User: The target is DUF2158 domain-containing protein: MSDPKLLDSKNQVVALGDIVRVVTLSKKFIKSFPEEERILIESMIGNFFKVMAIDEEGQPCVMREWHDEHGLLQTHVIALDPEEMEKI

The starting minibinder is: MRELIEAVRERAYRLAREDGDPEDIIAPWILRRDRETGEARYIAAIADSEERRIYIIDLEREEVYEVDYDGERLRELSPEELAEIVFEVLRELR

Predicted structure:
């Protein structure tokens, strides 16, 4: 039950359906995105998201949606490290 | 990596436009963290209800995995459900 990947920045247990605030994302992670996606990823910082999945490595994931220039629904599903999130 | 991202987007766009209903195609960008570099790793998933298949595209390895799936259910998948299918496939590949 105390999988370190499922702890937040305050050492609280994070589970499916919990709400977390994205408190930071690493600069290397952000810089690896193309410019237009980078803005979208950066906009997640400071905001609240529901943990919608646990990925294949056991990390909690959050999701955001946007529509691209062609009107197609796009999503980012991002695995969060413990230091990047804070459970409400 | 940018050219591959654009190619995947173009394929998803073509499938949605040529197959009619944009909701038949869900293309989540699953963003993994490379443990050694800290950089984003992209995995894209495209649900194609007409072909009754999910394409899972590992952009870093330039690999495509094809998973047969019930066509009726593909039209009803949410991006969240498609992401969960991708994670299950990735677990089995380990």
């Amino acid at each position: 039950m105390s999988d370190p990947k499922l702890l937040d920045s305050k050492n609280q247990v994070v589970a499916l359906g919990d709400i977390v605030r994205v408190v930071t994302l690493s600069k290397k992670f952000i810089k690896s995105f193309p410019e237009e996606e980078r803005i979208l990823i950066e906009s997640m910082i400071g905001n609240f998201f529901k943990v919608m999945a646990i990925d294949e490595e056991g990390q909690p994931c959050v999701m955001r949606e946007w529509h691209d220039e062609h009107g197609l629904l796009q999503t980012h599903v991002i695995a969060l490290d413990p230091e990047e999130m804070e459970k409400i | 990596m940018r050219e591959l991202i654009e190619a995947v987007r173009e394929r998803a766009y073509r499938l949605a436009r040529e197959d009619g209903d944009p909701e038949d195609i869900i293309a989540p960008w699953i963003l993994r963290r490379d443990r050694e570099t800290g950089e984003a790793r992209y995995i894209a998933a495209i649900a194609d209800s007409e072909e009754r298949r999910i394409y899972i595209i590992d952009l870093e390895r330039e690999e495509v995995y094809e998973v047969d799936y019930d066509g009726e259910r593909l039209r009803e998948l949410s991006p969240e459900e498609l992401a969960e299918i991708v994670f299950e496939v990735l677990r089995e590949l380990r």

Expert: Every structure and outcome here is computed, and none is measured.

User: What does Ala12→Leu do in the binder's first helix, where alanine only grazes target Leu72?

Expert: Predicted binding is unchanged. Leucine brushes target Leu72 and Gln74, probably too lightly to matter, so the starting design remains the reference.

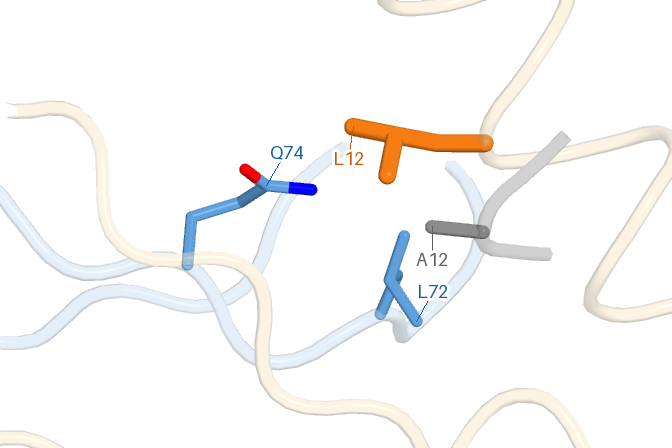
Ala12→Leu near target Leu72 and Gln74, with the old side chain gray, the new one orange and target residues blue. The close-ups each come from a single predicted structure, whose polar contacts are dashed; the description keeps to bonds found in a majority of the models.

User: Pro28, in the binder's first strand, hardly reaches target Thr75. What about Pro28→Met?

Expert: This mutant comes out ahead in the prediction and becomes the reference. Methionine rests against target Val77, and binder Ala27 gains a backbone hydrogen bond to target Thr75, although binder Phe87 loses Val77. Proline fits strands poorly, so replacing it probably helps the binder's strand pair with the target's.

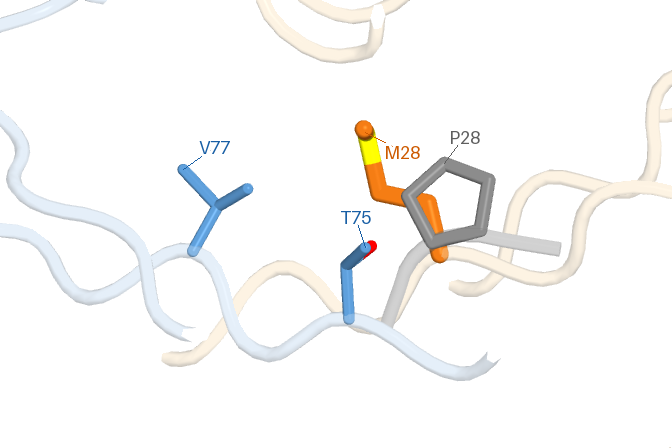
Pro28→Met with target Thr75 and Val77.

User: And Leu90→Glu, in the binder's second helix, where leucine lies against target Glu56?

Expert: Predicted binding is reduced, so leucine stays. Glutamate keeps little contact with Glu56, and binder Phe87 loses target Ala53 and Cys61. Repulsion between the neighboring acids is a likely cause.

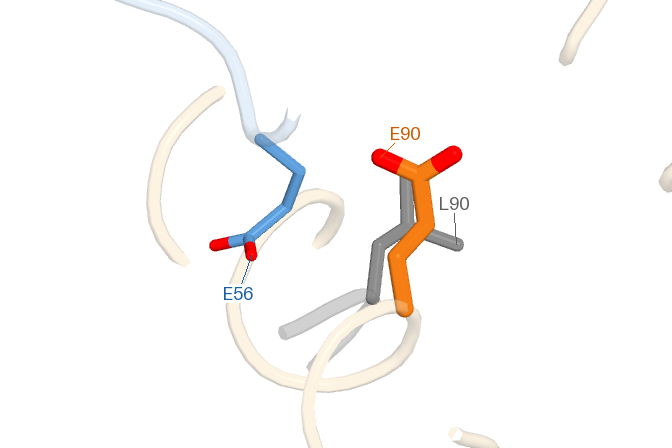
Leu90→Glu with target Glu56.

User: Ala16, in the first helix, skims target Leu72. How does Ala16→Val fare?

Expert: It makes no real difference to predicted binding and is not kept. Valine meets Leu72 more fully, but that small nonpolar contact seems to add little.

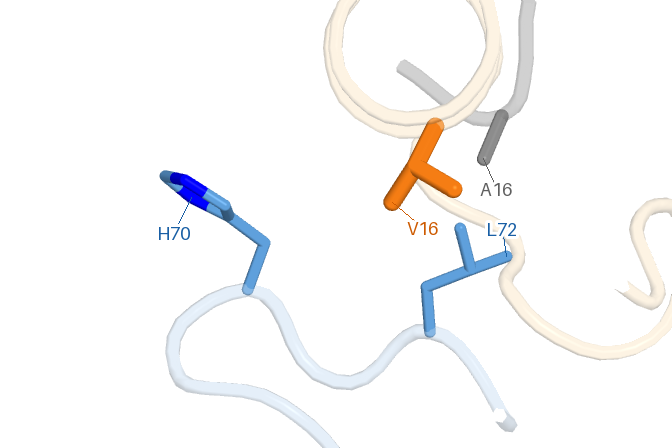
Ala16→Val with target His70 and Leu72.

User: What happens with Pro79→Leu? This proline in the second helix touches target Met63.

Expert: The swap is predicted to destabilize the complex, so proline stays. Leucine keeps Met63 and also reaches target Glu65, Leu73 and Thr75, so the contacts don't explain the loss. Proline's rigidity may suit this part of the helix.

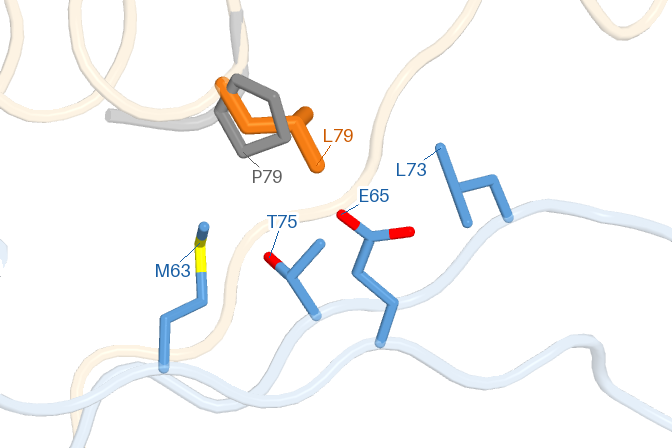
Pro79→Leu with target Met63, Glu65, Leu73 and Thr75.

User: Ala40, in the second strand, nestles against target Phe29 and Phe33 while its backbone hydrogen-bonds to target Ser32. What does Ala40→Gln do?

Expert: The modelled interaction gets much weaker, and the mutant is dropped. Glutamine touches Phe29 and bonds to Ser32 but loses Phe33, while binder Leu31 loses target His76 and Ile78. A long polar side chain probably pries this snug hydrophobic patch apart.

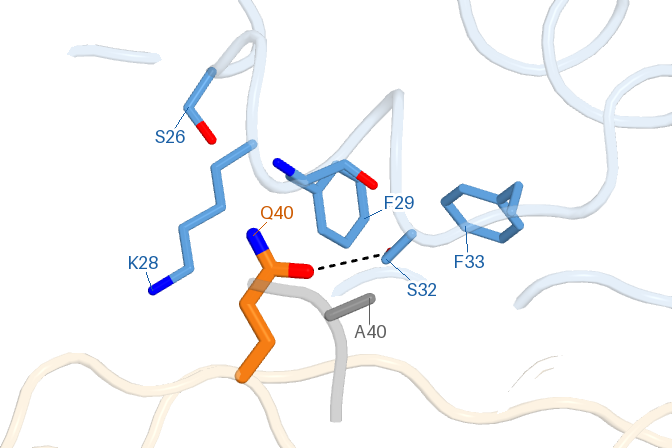
Ala40→Gln with target Phe29, Ser32 and Phe33.

User: How about Arg32→Lys + Glu80→Lys? Arg32, in the first strand, forms salt bridges with target Asp55 and Glu56 and touches target Ala79. Glu80, in the second helix, leans on target Met52.

Expert: Together they leave predicted binding where it was, and neither is kept. Lys32 retains the salt bridges but not Ala79, and Lys80 hydrogen-bonds to the Met52 backbone. Preserving the positive charge at 32 may be enough, though the swaps could offset each other.

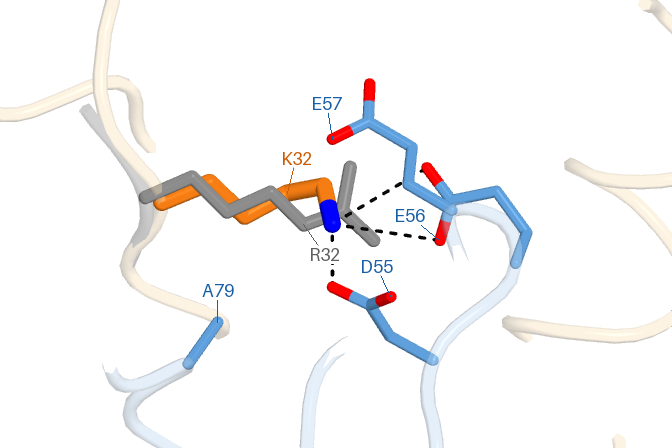
Arg32→Lys with target Asp55, Glu56, Glu57 and Ala79.

User: Arg91, in the second helix, hydrogen-bonds to the backbone of target Ile54 and lies along target Glu56. What of Arg91→His?

Expert: No change in affinity is expected, and arginine stays. Histidine keeps the Glu56 contact without the hydrogen bond, which suggests that bond is dispensable.

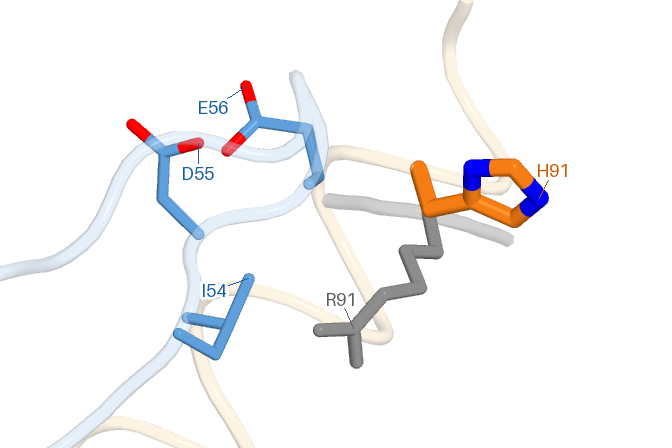
Arg91→His with target Ile54, Asp55 and Glu56.

User: What about Ile26→Gln + Glu92→Ala? Ile26, in the first strand, grazes target Leu73, while Glu92, in the second helix, has no lasting target contact.

Expert: Predicted binding is improved, making this the reference. Gln26 settles against Leu73, binder Met28 gains target Thr75, and Ala92 stays out of contact. Closer strand packing may help, as may removing a negative charge from a helix facing acidic target residues, but neither swap can be credited alone.

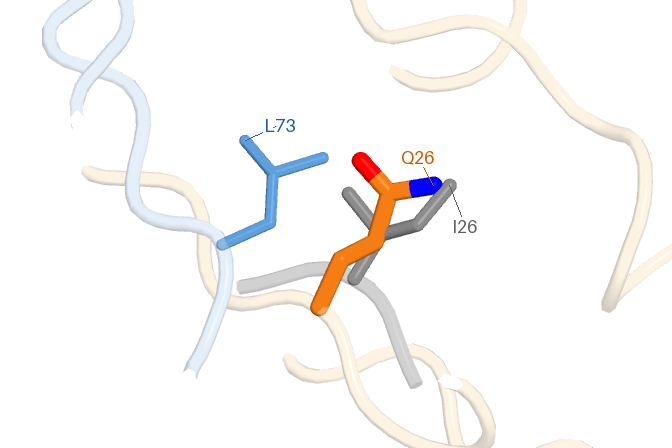
Ile26→Gln with target Leu73.

User: And Arg2→Glu + Leu31→Ile? Arg2, in the first helix, touches target Pro34 and hydrogen-bonds to the backbone of target Lys31. Binder Leu31, in the first strand, sits among target Phe29, Phe33, His76 and Ile78, its backbone paired with target Val77 and Ala79.

Expert: The mutant comes out level in the prediction, so the reference stands. Glu2 keeps only Pro34, while Ile31 retains all of leucine's partners, as seems reasonable for a similarly sized hydrophobic residue.

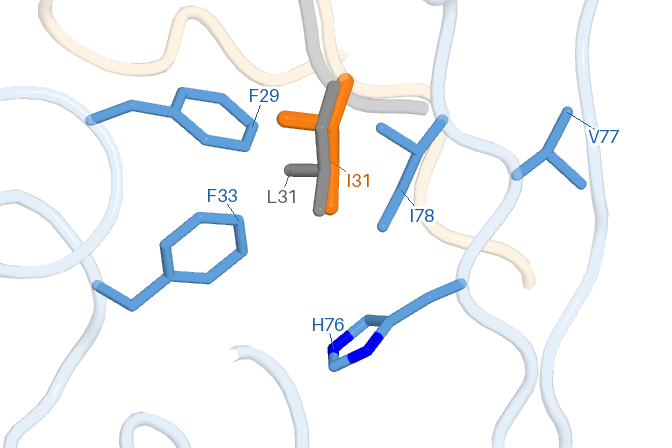
Leu31→Ile with target Phe29, Phe33, His76, Val77 and Ile78.

User: What does Arg2→Glu do alone, given arginine's contacts with target Lys31 and Pro34?

Expert: Predicted binding is unchanged, and arginine stays. Glutamate again touches Pro34 without the hydrogen bond, so neither that bond nor the charge here appears important.

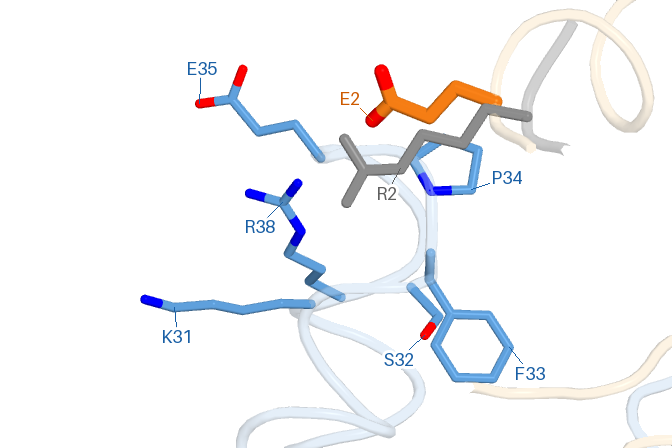
Arg2→Glu with target Lys31 and Pro34.

User: How does Pro22→Val + Glu80→Gln fare? Pro22, in a binder loop, skims target His70, Gly71 and Leu72. Glu80 now touches target Met52 and Met63.

Expert: The pair is expected to enhance affinity and joins the reference. Val22 has no stable target contact, while Gln80 lies against Met52 and hydrogen-bonds to its backbone. An amide can donate that bond where glutamate cannot, but Lys80 also makes it in a mutant with no predicted gain. A more flexible loop could contribute too, so the cause is unresolved.

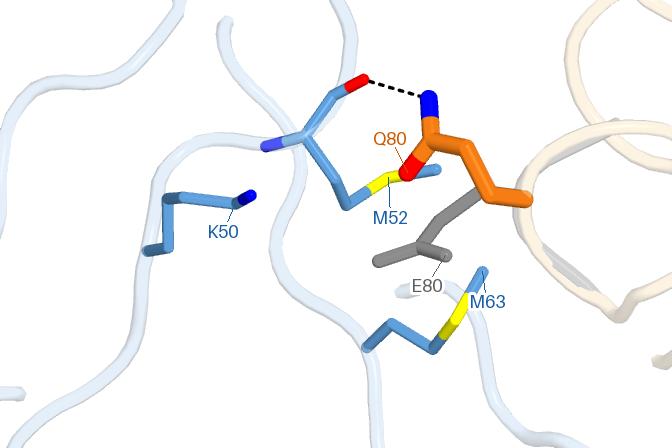
Glu80→Gln with target Lys50, Met52 and Met63.

User: Phe87, in the second helix, covers target Ala53, Asp55 and Val77. What happens with Phe87→Pro?

Expert: This mutant falls far behind in the prediction and is discarded. Proline holds none of those contacts, and binder Arg32 loses target Glu57 and Ala79. The swap removes a broad hydrophobic surface and probably distorts the helix as well.

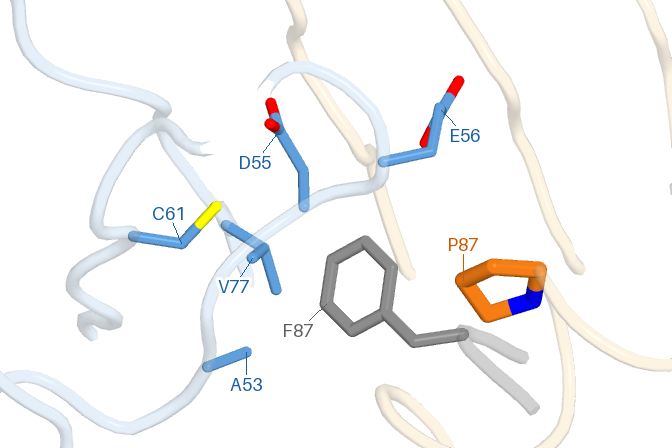
Phe87→Pro with target Ala53, Asp55, Cys61 and Val77.

User: What about Ala27→Leu, in the first strand? Alanine makes backbone hydrogen bonds with target Leu73 and Thr75.

Expert: The modelled interaction gets stronger, and this becomes the reference. Leucine preserves those bonds and adds side-chain contact with target Leu72 and Gln74. Nearby, binder Tyr13 gains target Asp68 and His70, and binder Val22 reaches target Gly71. Leucine likely fills spare room over the paired strands, burying nonpolar surface.

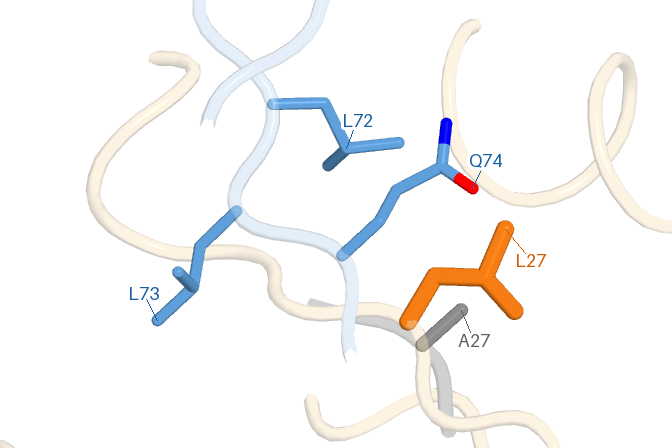
Ala27→Leu with target Leu72, Leu73 and Gln74.

User: Ala83, in the second helix, only just reaches target Met52. What does Ala83→Leu do?

Expert: It is expected to reduce affinity, so alanine stays. Leucine reaches target Ala53, Met63 and Val77, but binder Tyr13 loses target Asp68, His70 and Leu72. The added bulk may shift the binder, trading contacts in one place for losses in another.

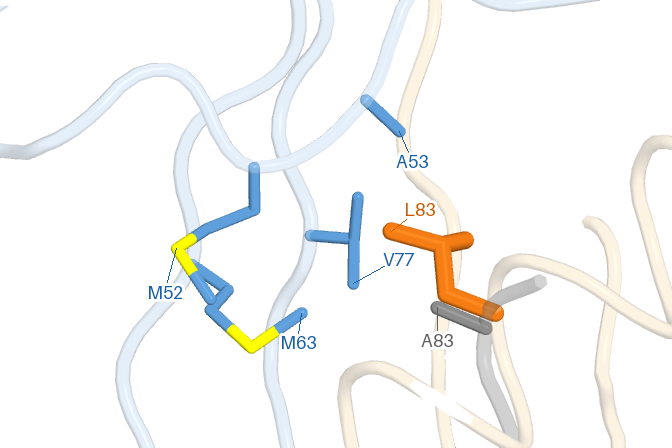
Ala83→Leu with target Met52, Ala53, Met63 and Val77.

User: And Ile25→Val, where the first strand rests on target Leu72?

Expert: Predicted binding holds steady, and isoleucine is retained. Valine still meets Leu72, so the smaller branched side chain apparently suffices.

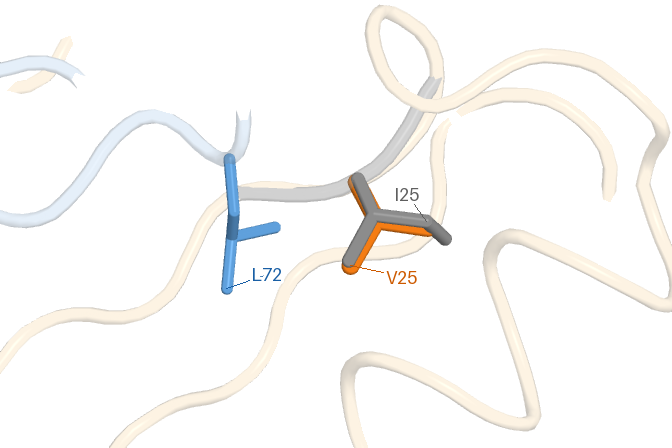
Ile25→Val with target Leu72.

User: Tyr42, in the second strand, touches target Phe33 and Glu37 and hydrogen-bonds to the latter. How does Tyr42→Leu compare?

Expert: The modelled interaction is about as strong, and tyrosine stays. Leucine keeps Phe33 and gives up Glu37, while binder Ile5 picks up Glu37 and binder Leu31 gains target Ile41. Nonpolar contact may matter more here than the hydrogen bond.

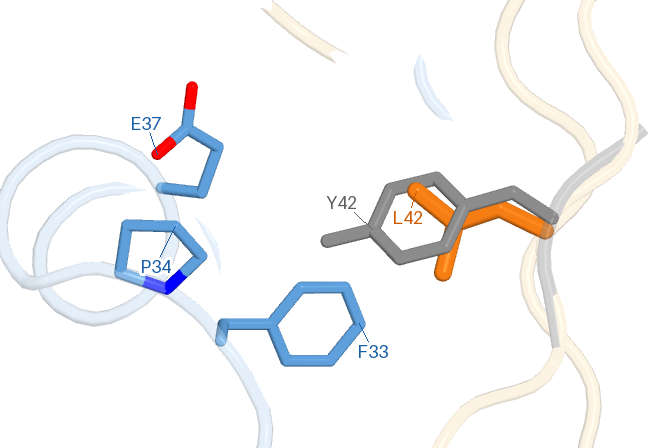
Tyr42→Leu with target Phe33, Pro34 and Glu37.

User: What of Arg11→Leu, in the first helix, where arginine has no persistent target contact?

Expert: Predicted binding is unaffected, and the swap is not kept. Leucine makes no lasting contact either, presumably because this position lies outside the interface.

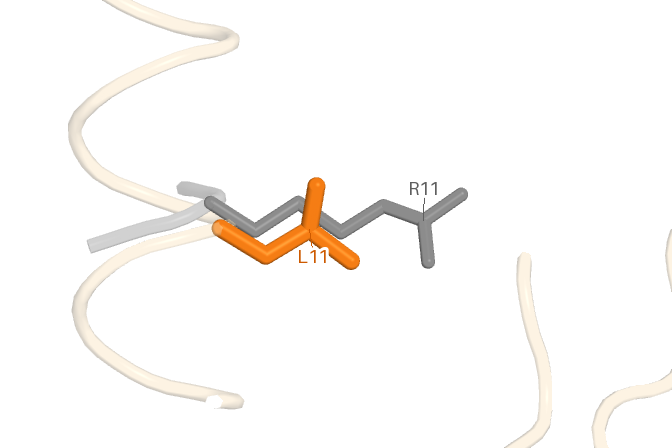
Arg11→Leu, with no target residue close enough to show.

User: What does Leu31→Ile do alone? Leucine still sits among target Phe29, Phe33, His76 and Ile78 and pairs with the backbone of target Val77 and Ala79.

Expert: It comes out even in the prediction, so leucine stays. Isoleucine reproduces all those contacts, suggesting that the pocket accepts either shape.

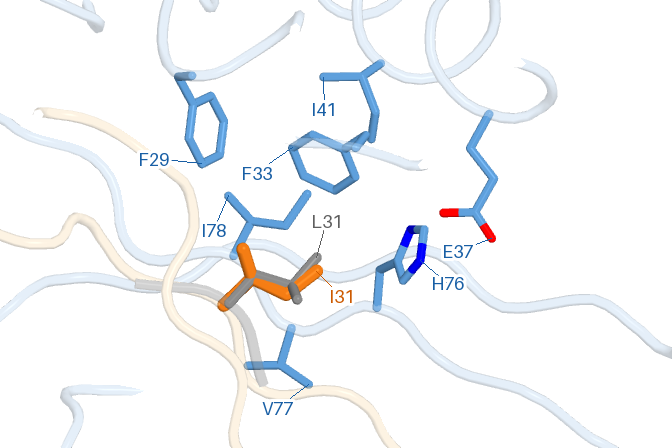
Leu31→Ile with target Phe29, Phe33, His76, Val77 and Ile78.

User: Which design is best overall?

Expert: The one carrying Pro22→Val + Ile26→Gln + Ala27→Leu + Pro28→Met + Glu80→Gln + Glu92→Ala. It comes out far ahead of the start in the prediction, with a confidently modelled interface.

Its sequence is: MRELIEAVRERAYRLAREDGDVEDIQLMWILRRDRETGEARYIAAIADSEERRIYIIDLEREEVYEVDYDGERLRELSPQELAEIVFEVLRALR

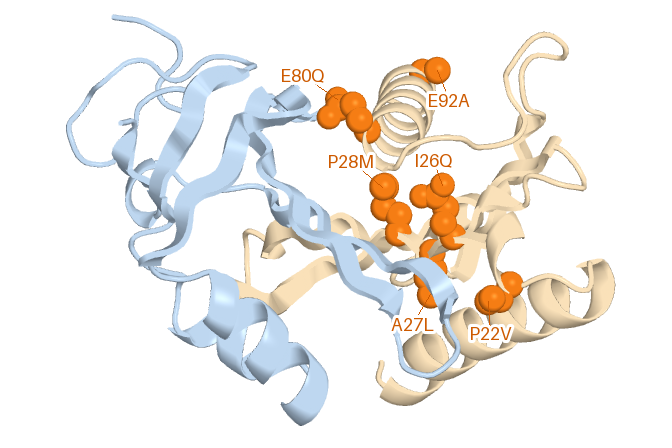
The whole final complex, with the target pale blue, the binder pale orange and side chains that differ from the start as orange spheres.

User: What does this target want from a binder?

Expert: The predictions favor a strand whose backbone pairs, through binder positions 27, 29 and 31, with target Leu73, Thr75, Val77 and Ala79. Along it they favor hydrophobic side chains: leucine at 27 over target Leu72 and Gln74, methionine rather than proline at 28 against target Val77, and leucine or isoleucine at 31 beside target Phe29 and Phe33. Binder position 40 faces the same rings and does far better in the models as alanine than as glutamine.

On the second helix, they favor Phe87 over target Ala53, Cys61 and Val77, with compact residues at 79 and 83. Target Asp55 and Glu56 appear suited to a positive charge at binder position 32 and a nonpolar residue at 90. Val22, Gln26, Gln80 and Ala92 arrive in pairs, so their individual value is uncertain.

The predictions argue against proline at 87, an acid at 90, and extra bulk at 40, 79 or 83, even where it adds contacts.